# Tuning an antibody Fv against cerato-platanin

The target is cerato-platanin from Sordariomycetes: MKFSILPMIASAMAVSISYDPIYAADLSMGSVACSNGDHGLMAQYPTLGEVPGFPNVGGIPDIAGWDSPSCGTCWKVTIPNGNSIFIRGVDSGRGGFNVNPTAFTKLVGSTEAGRVDNVNYVQVDLSNCINGAN

The starting Fv, numbered sequentially along its heavy (H:) and light (L:) chains: VH: EVQLVQSGAEVKKPGSSVKVSCKASGGSFRDDYISWVRQAPGQGLEWMGVIFIILDRANYAQKFQGRVTITADESTSTAYMELSSLRSEDTAVYYCARRVYLNAEDRGIYWGQGTLVTVSS VL: NFMLTQPHSVSESPGKTVTISCTRSSGDIEDNGAQWYQQRPGSAPTTVIYENFFRHSGVPDRFSGSIDSSSNSASLTISGLKTEDEADYYCQSFDNKPRIYVFGGGTKLTVL

All structures and effects described here come from computation, not from experiment.

## 1. Threonine at H:101

Problem: Should we worry that threonine in place of H:Tyr101 might wreck binding?

Solution: No, predicted binding is about the same. In CDR-H3, the tyrosine lies against the target's Ile22, Asp26 and Leu27 and hydrogen-bonds to Asp26, whereas threonine only grazes Ile22. New contacts elsewhere may compensate: H:Asp31 hydrogen-bonds to target Ser31, while H:Phe52 and H:Arg57 meet target Thr47 and Pro46, respectively. The starting Fv remains the working design.

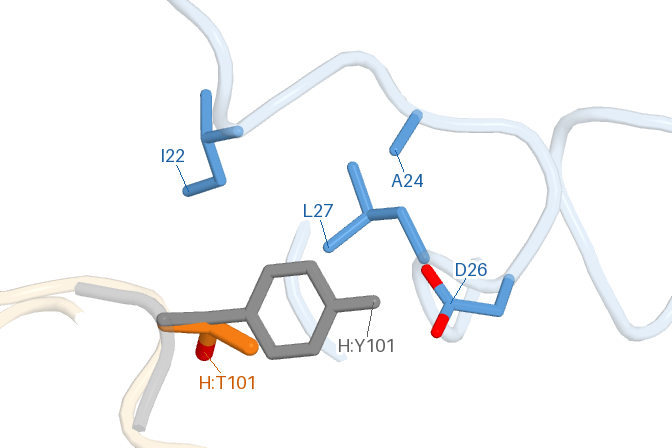
Threonine (orange) in place of H:Tyr101 (gray), with target Ile22, Ala24, Asp26 and Leu27 (blue). The close-ups each come from a single predicted structure, whose polar contacts are dashed; a bond that most other predictions lack is treated as absent in the text.

## 2. Histidine at L:50

Problem: Is binding preserved, improved or reduced with histidine in place of L:Tyr50?

Solution: Reduced, according to the prediction. This framework tyrosine brushes target Pro21, while histidine makes no consistent contact. H:Phe52 gains a contact with target Thr47, but that apparently does not make up the difference. A smaller, more polar ring may be a poorer neighbor for proline, and the tyrosine stays.

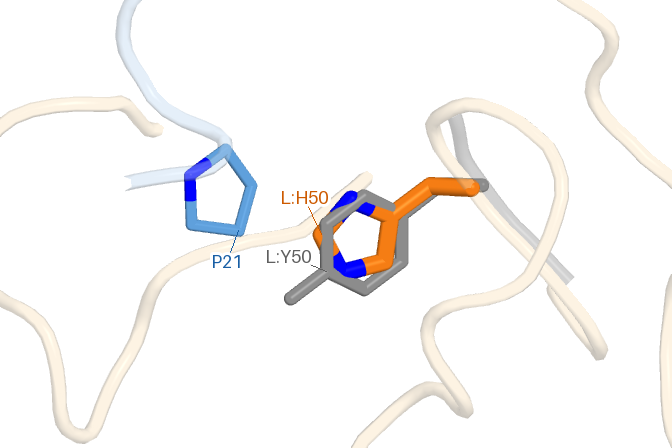
Histidine in place of L:Tyr50, with target Pro21.

## 3. Arginine at L:50

Problem: Before arginine in place of L:Tyr50 goes on the order sheet, does it hurt binding?

Solution: Yes, predicted binding suffers badly. Where tyrosine lightly touches target Pro21, the arginine mutant cannot be placed reliably on the target at all. With no new contacts to read, we can only infer that a long, charged side chain is ill suited to this spot. The mutation is dropped.

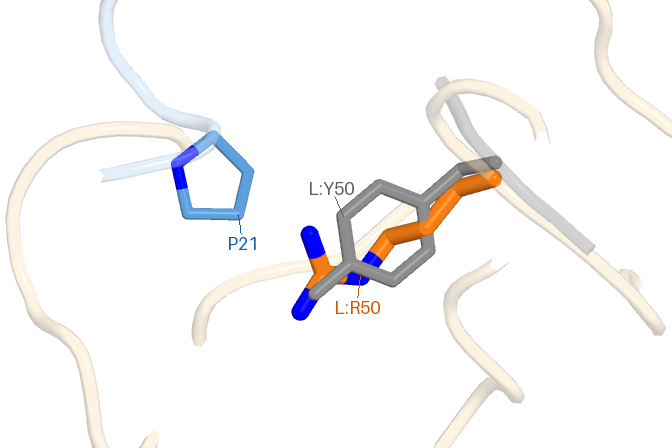
Arginine in place of L:Tyr50, with target Pro21.

## 4. Asparagine at H:101

Problem: Would asparagine in place of H:Tyr101 strengthen the grip on the target?

Solution: No, the modelled grip is far weaker. Tyrosine's contacts with target Ile22, Asp26 and Leu27 give way to a complex too uncertain to interpret. Losing the ring cannot be the whole story, since threonine is tolerated. Perhaps the more polar amide fits poorly between isoleucine and leucine, or alters the loop's shape. Tyrosine is kept.

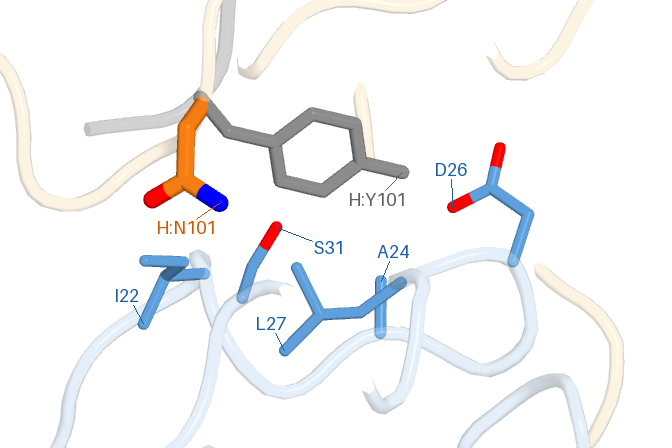
Asparagine in place of H:Tyr101, overlaid on the earlier pose, with target Ile22, Asp26 and Leu27.

## 5. Glycine at H:31

Problem: Is there reason to fear that glycine in place of H:Asp31 will spoil binding?

Solution: No, it seems to leave predicted binding alone. The CDR-H1 aspartate just reaches target Ser31, and glycine hydrogen-bonds to that serine through its backbone. Meanwhile, H:Leu55 loses its contact with target Ser28. The gain and loss may cancel, and the working design is unchanged.

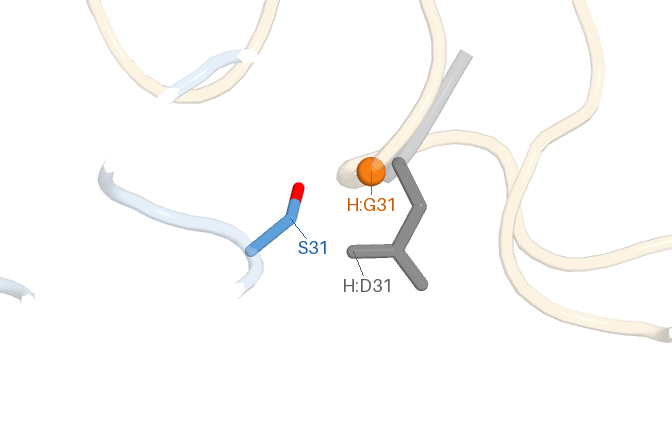
Glycine in place of H:Asp31, with target Ser31.

## 6. Valine at L:96

Problem: Does valine in place of L:Asn96 preserve, improve or reduce binding?

Solution: It improves predicted binding. In CDR-L3, asparagine hydrogen-bonds to the backbone of target Gly49 and rests against Glu50. Valine gives up the hydrogen bond and fits against both target residues. Glycine leaves its backbone accessible, and a compact nonpolar group may cover it without the cost of stripping water from an amide. This mutant becomes the working design.

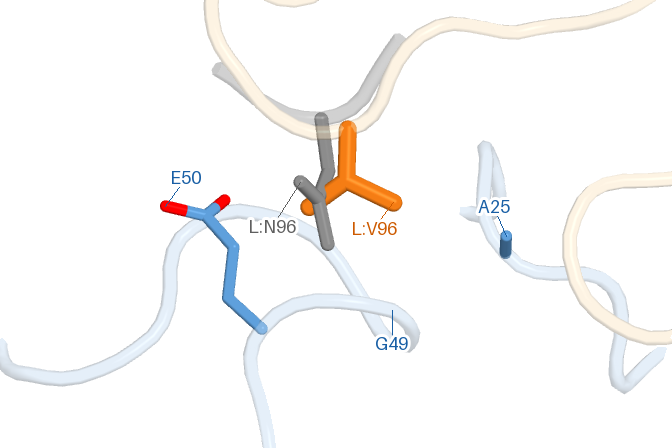
Valine in place of L:Asn96, with target Ala25, Gly49 and Glu50.

## 7. Glutamate at H:33

Problem: If we order glutamate in place of H:Tyr33, will binding suffer?

Solution: Yes, it is predicted to suffer greatly. This CDR-H1 tyrosine lies along target Asp26, Leu27 and Ser28, hydrogen-bonding to the backbone of the first and last. The glutamate mutant has no dependable binding arrangement. A plausible cause is repulsion, since it would put a negative charge beside target Asp26. It is not carried forward.

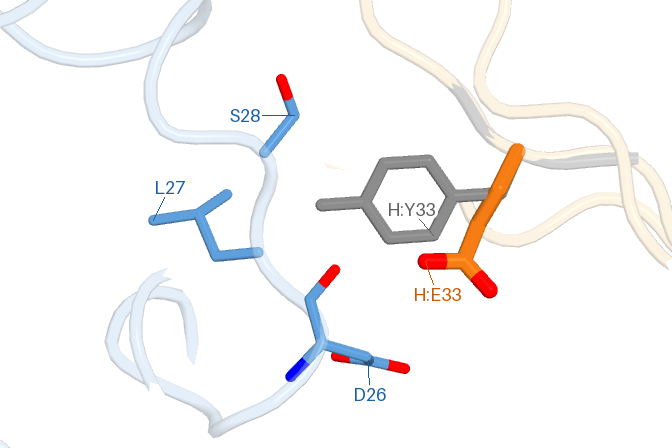
Glutamate in place of H:Tyr33, overlaid on the earlier pose, with target Asp26, Leu27 and Ser28.

## 8. Aspartate at L:32

Problem: Would aspartate in place of L:Asn32 tighten the binder's hold?

Solution: Yes, the computed hold is stronger. Both versions of this CDR-L1 residue only skim target Ala25, so the contacts do not explain the gain. Aspartate has nearly the same shape but adds a negative charge, which could act through electrostatics or loop conformation. It joins L:Val96 in the working design.

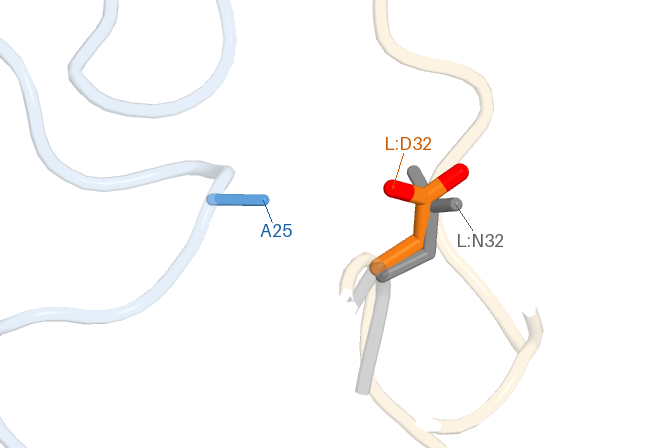
Aspartate in place of L:Asn32, with target Ala25.

## 9. Leucine at H:54

Problem: Should we be concerned that leucine in place of H:Ile54 could ruin binding?

Solution: No, binding is expected to stay much the same. At this CDR-H2 position, either side chain sits against target Gly30. The two are equal in size and both nonpolar, so moving the branch point appears to matter little. The working design keeps isoleucine.

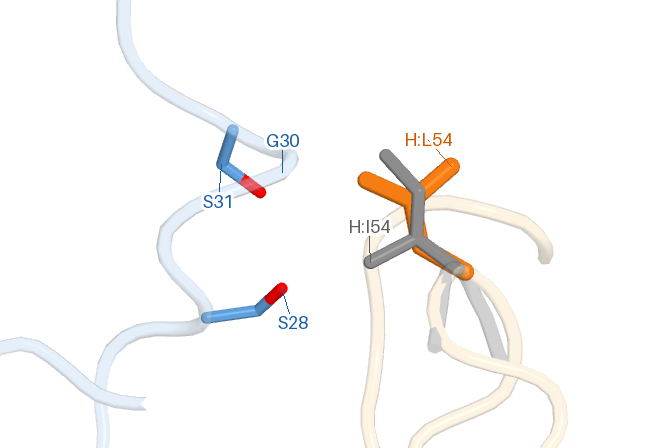
Leucine in place of H:Ile54, with target Ser28, Gly30 and Ser31.

## 10. Histidine at L:30

Problem: With histidine in place of L:Glu30, is binding preserved, improved or reduced?

Solution: Reduced, in the model. The CDR-L1 glutamate leans on target Thr102, and histidine keeps that contact while adding a hydrogen bond to it. The contacts therefore do not account for the decline, though losing the negative charge might. An extra hydrogen bond does not guarantee a better design, and glutamate stays.

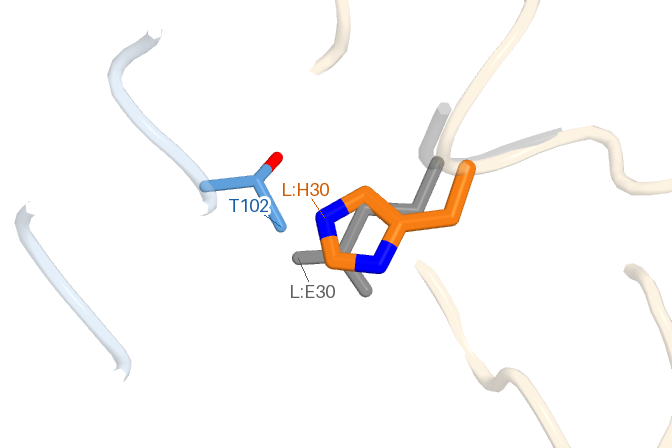
Histidine in place of L:Glu30, with target Thr102.

## 11. Phenylalanine at L:50

Problem: Before we commit to phenylalanine in place of L:Tyr50, does it harm binding?

Solution: No, the prediction is essentially neutral. In the current working design, tyrosine rests against target Pro21, and phenylalanine touches it more lightly. Set beside the histidine and arginine mutants, this suggests that the position wants a large, uncharged aromatic ring, with the hydroxyl optional. Tyrosine is retained.

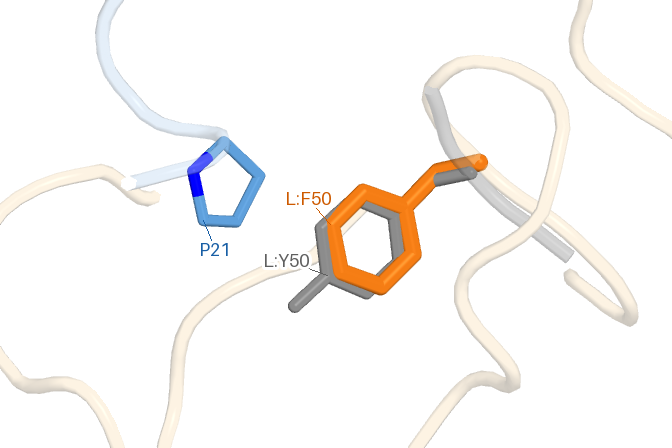
Phenylalanine in place of L:Tyr50, with target Pro21.

## 12. Arginine at L:94

Problem: Would arginine in place of L:Phe94 give a firmer grip?

Solution: No, the predicted grip weakens sharply. The CDR-L3 phenylalanine covers target Ala25 and Asp26, while the arginine mutant yields no trustworthy complex. Arginine can pair with aspartate, but target Asp26 already has a partner in H:Arg99. Trading the ring for another positive charge may disrupt a closely fitted site. Phenylalanine stays.

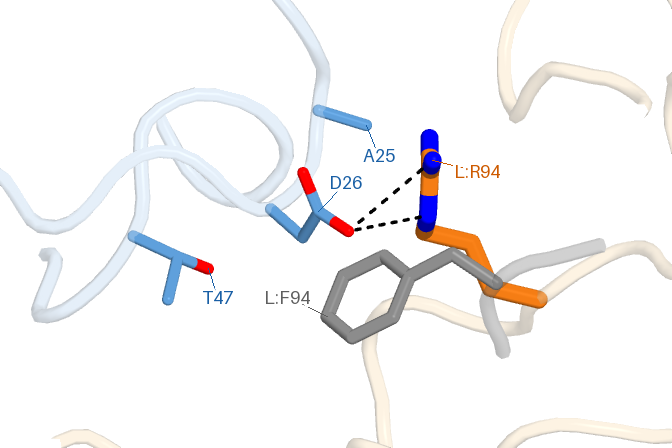
Arginine in place of L:Phe94, with target Ala25, Asp26 and Thr47.

## 13. Valine at H:54

Problem: Need we worry about losing binding with valine in place of H:Ile54?

Solution: No, modelled binding hardly moves. Valine is one carbon smaller, yet it meets target Gly30 as isoleucine and leucine do. A modest aliphatic side chain appears to be enough here. With nothing gained, the working design is left as it is.

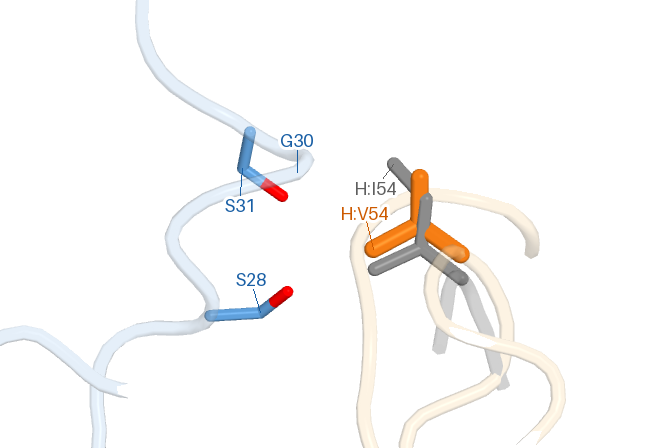
Valine in place of H:Ile54, with target Ser28, Gly30 and Ser31.

## 14. Isoleucine at H:99

Problem: Is binding preserved, improved or reduced by isoleucine in place of H:Arg99?

Solution: It is predicted to be greatly reduced. This CDR-H3 arginine forms a salt bridge with target Asp26, and with isoleucine the model finds no convincing way to seat the Fv. Several binder residues surround that aspartate, so removing its positive partner probably leaves an enclosed charge unbalanced. Arginine is kept.

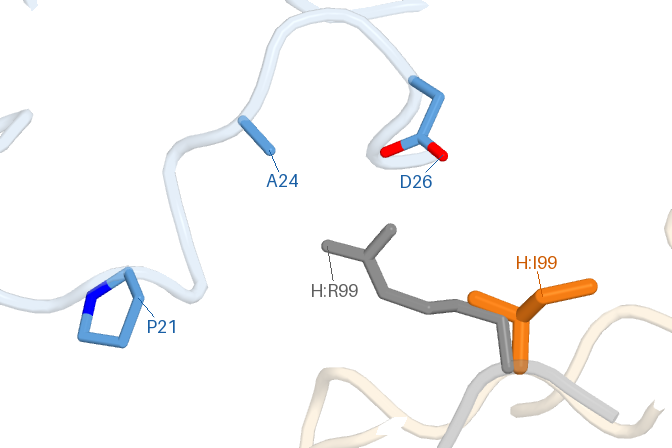
Isoleucine in place of H:Arg99, overlaid on the earlier pose, with target Pro21, Ala24 and Asp26.

## 15. Isoleucine at H:33

Problem: Before isoleucine in place of H:Tyr33 goes on order, does it hurt binding?

Solution: No, it is predicted to help. Tyrosine spans target Asp26, Leu27 and Ser28 and bonds to the backbone there, while isoleucine simply rests against Asp26. At the same time, H:Tyr101 gains a hydrogen bond to the backbone of target Asp26. The smaller side chain may let CDR-H3 settle into a better fit, without the charge that glutamate brings. The mutation enters the working design.

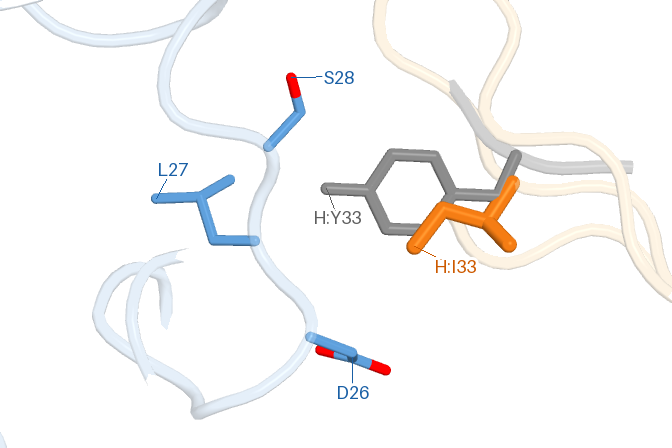
Isoleucine in place of H:Tyr33, with target Asp26, Leu27 and Ser28.

## The resulting design

The best design overall has valine in place of L:Asn96, aspartate in place of L:Asn32 and isoleucine in place of H:Tyr33. It is predicted to bind far better than the start, and its interface is modelled with confidence.

Its sequence: VH: EVQLVQSGAEVKKPGSSVKVSCKASGGSFRDDIISWVRQAPGQGLEWMGVIFIILDRANYAQKFQGRVTITADESTSTAYMELSSLRSEDTAVYYCARRVYLNAEDRGIYWGQGTLVTVSS VL: NFMLTQPHSVSESPGKTVTISCTRSSGDIEDDGAQWYQQRPGSAPTTVIYENFFRHSGVPDRFSGSIDSSSNSASLTISGLKTEDEADYYCQSFDVKPRIYVFGGGTKLTVL

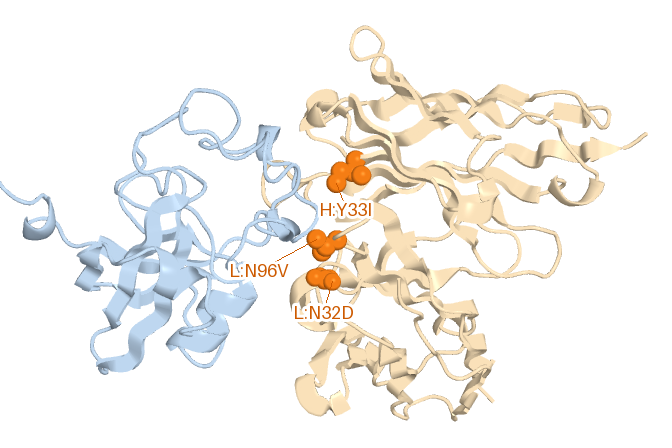
The whole final complex, with the target in pale blue, the binder in pale orange and the side chains that differ from the start as orange spheres.

## What cerato-platanin wants from a binder

The predictions favor a binder built around target Asp26. H:Arg99 supplies the salt bridge, H:Tyr101 and L:Tyr101 supply hydrogen bonds, and L:Phe94 and H:Ile33 add nonpolar cover. The positive charge at H:99 and the ring at L:94 look especially worth keeping, although each is tested against only one alternative. H:101 accepts threonine as well as tyrosine.

Around that center, the predictions favor valine at L:96 against target Gly49 and Glu50, tyrosine or phenylalanine at L:50 beside target Pro21, and isoleucine, leucine or valine at H:54 over target Gly30. In CDR-L1 they prefer the acidic L:Glu30 and L:Asp32, for reasons the contacts leave open. H:31 can be aspartate or glycine. Salt bridges from H:Arg107 to target Asp20 and from L:Arg99 to target Glu50 appear in both the starting and final models, but no mutant tests them.

The predictions argue most strongly against glutamate at H:33, isoleucine at H:99, asparagine at H:101 and arginine at L:50 or L:94, and less strongly against histidine at L:30 or L:50. Overall, they favor keeping target Asp26 paired with its arginine, and using compact nonpolar side chains at H:33 and L:96 even at the cost of those positions' own hydrogen bonds.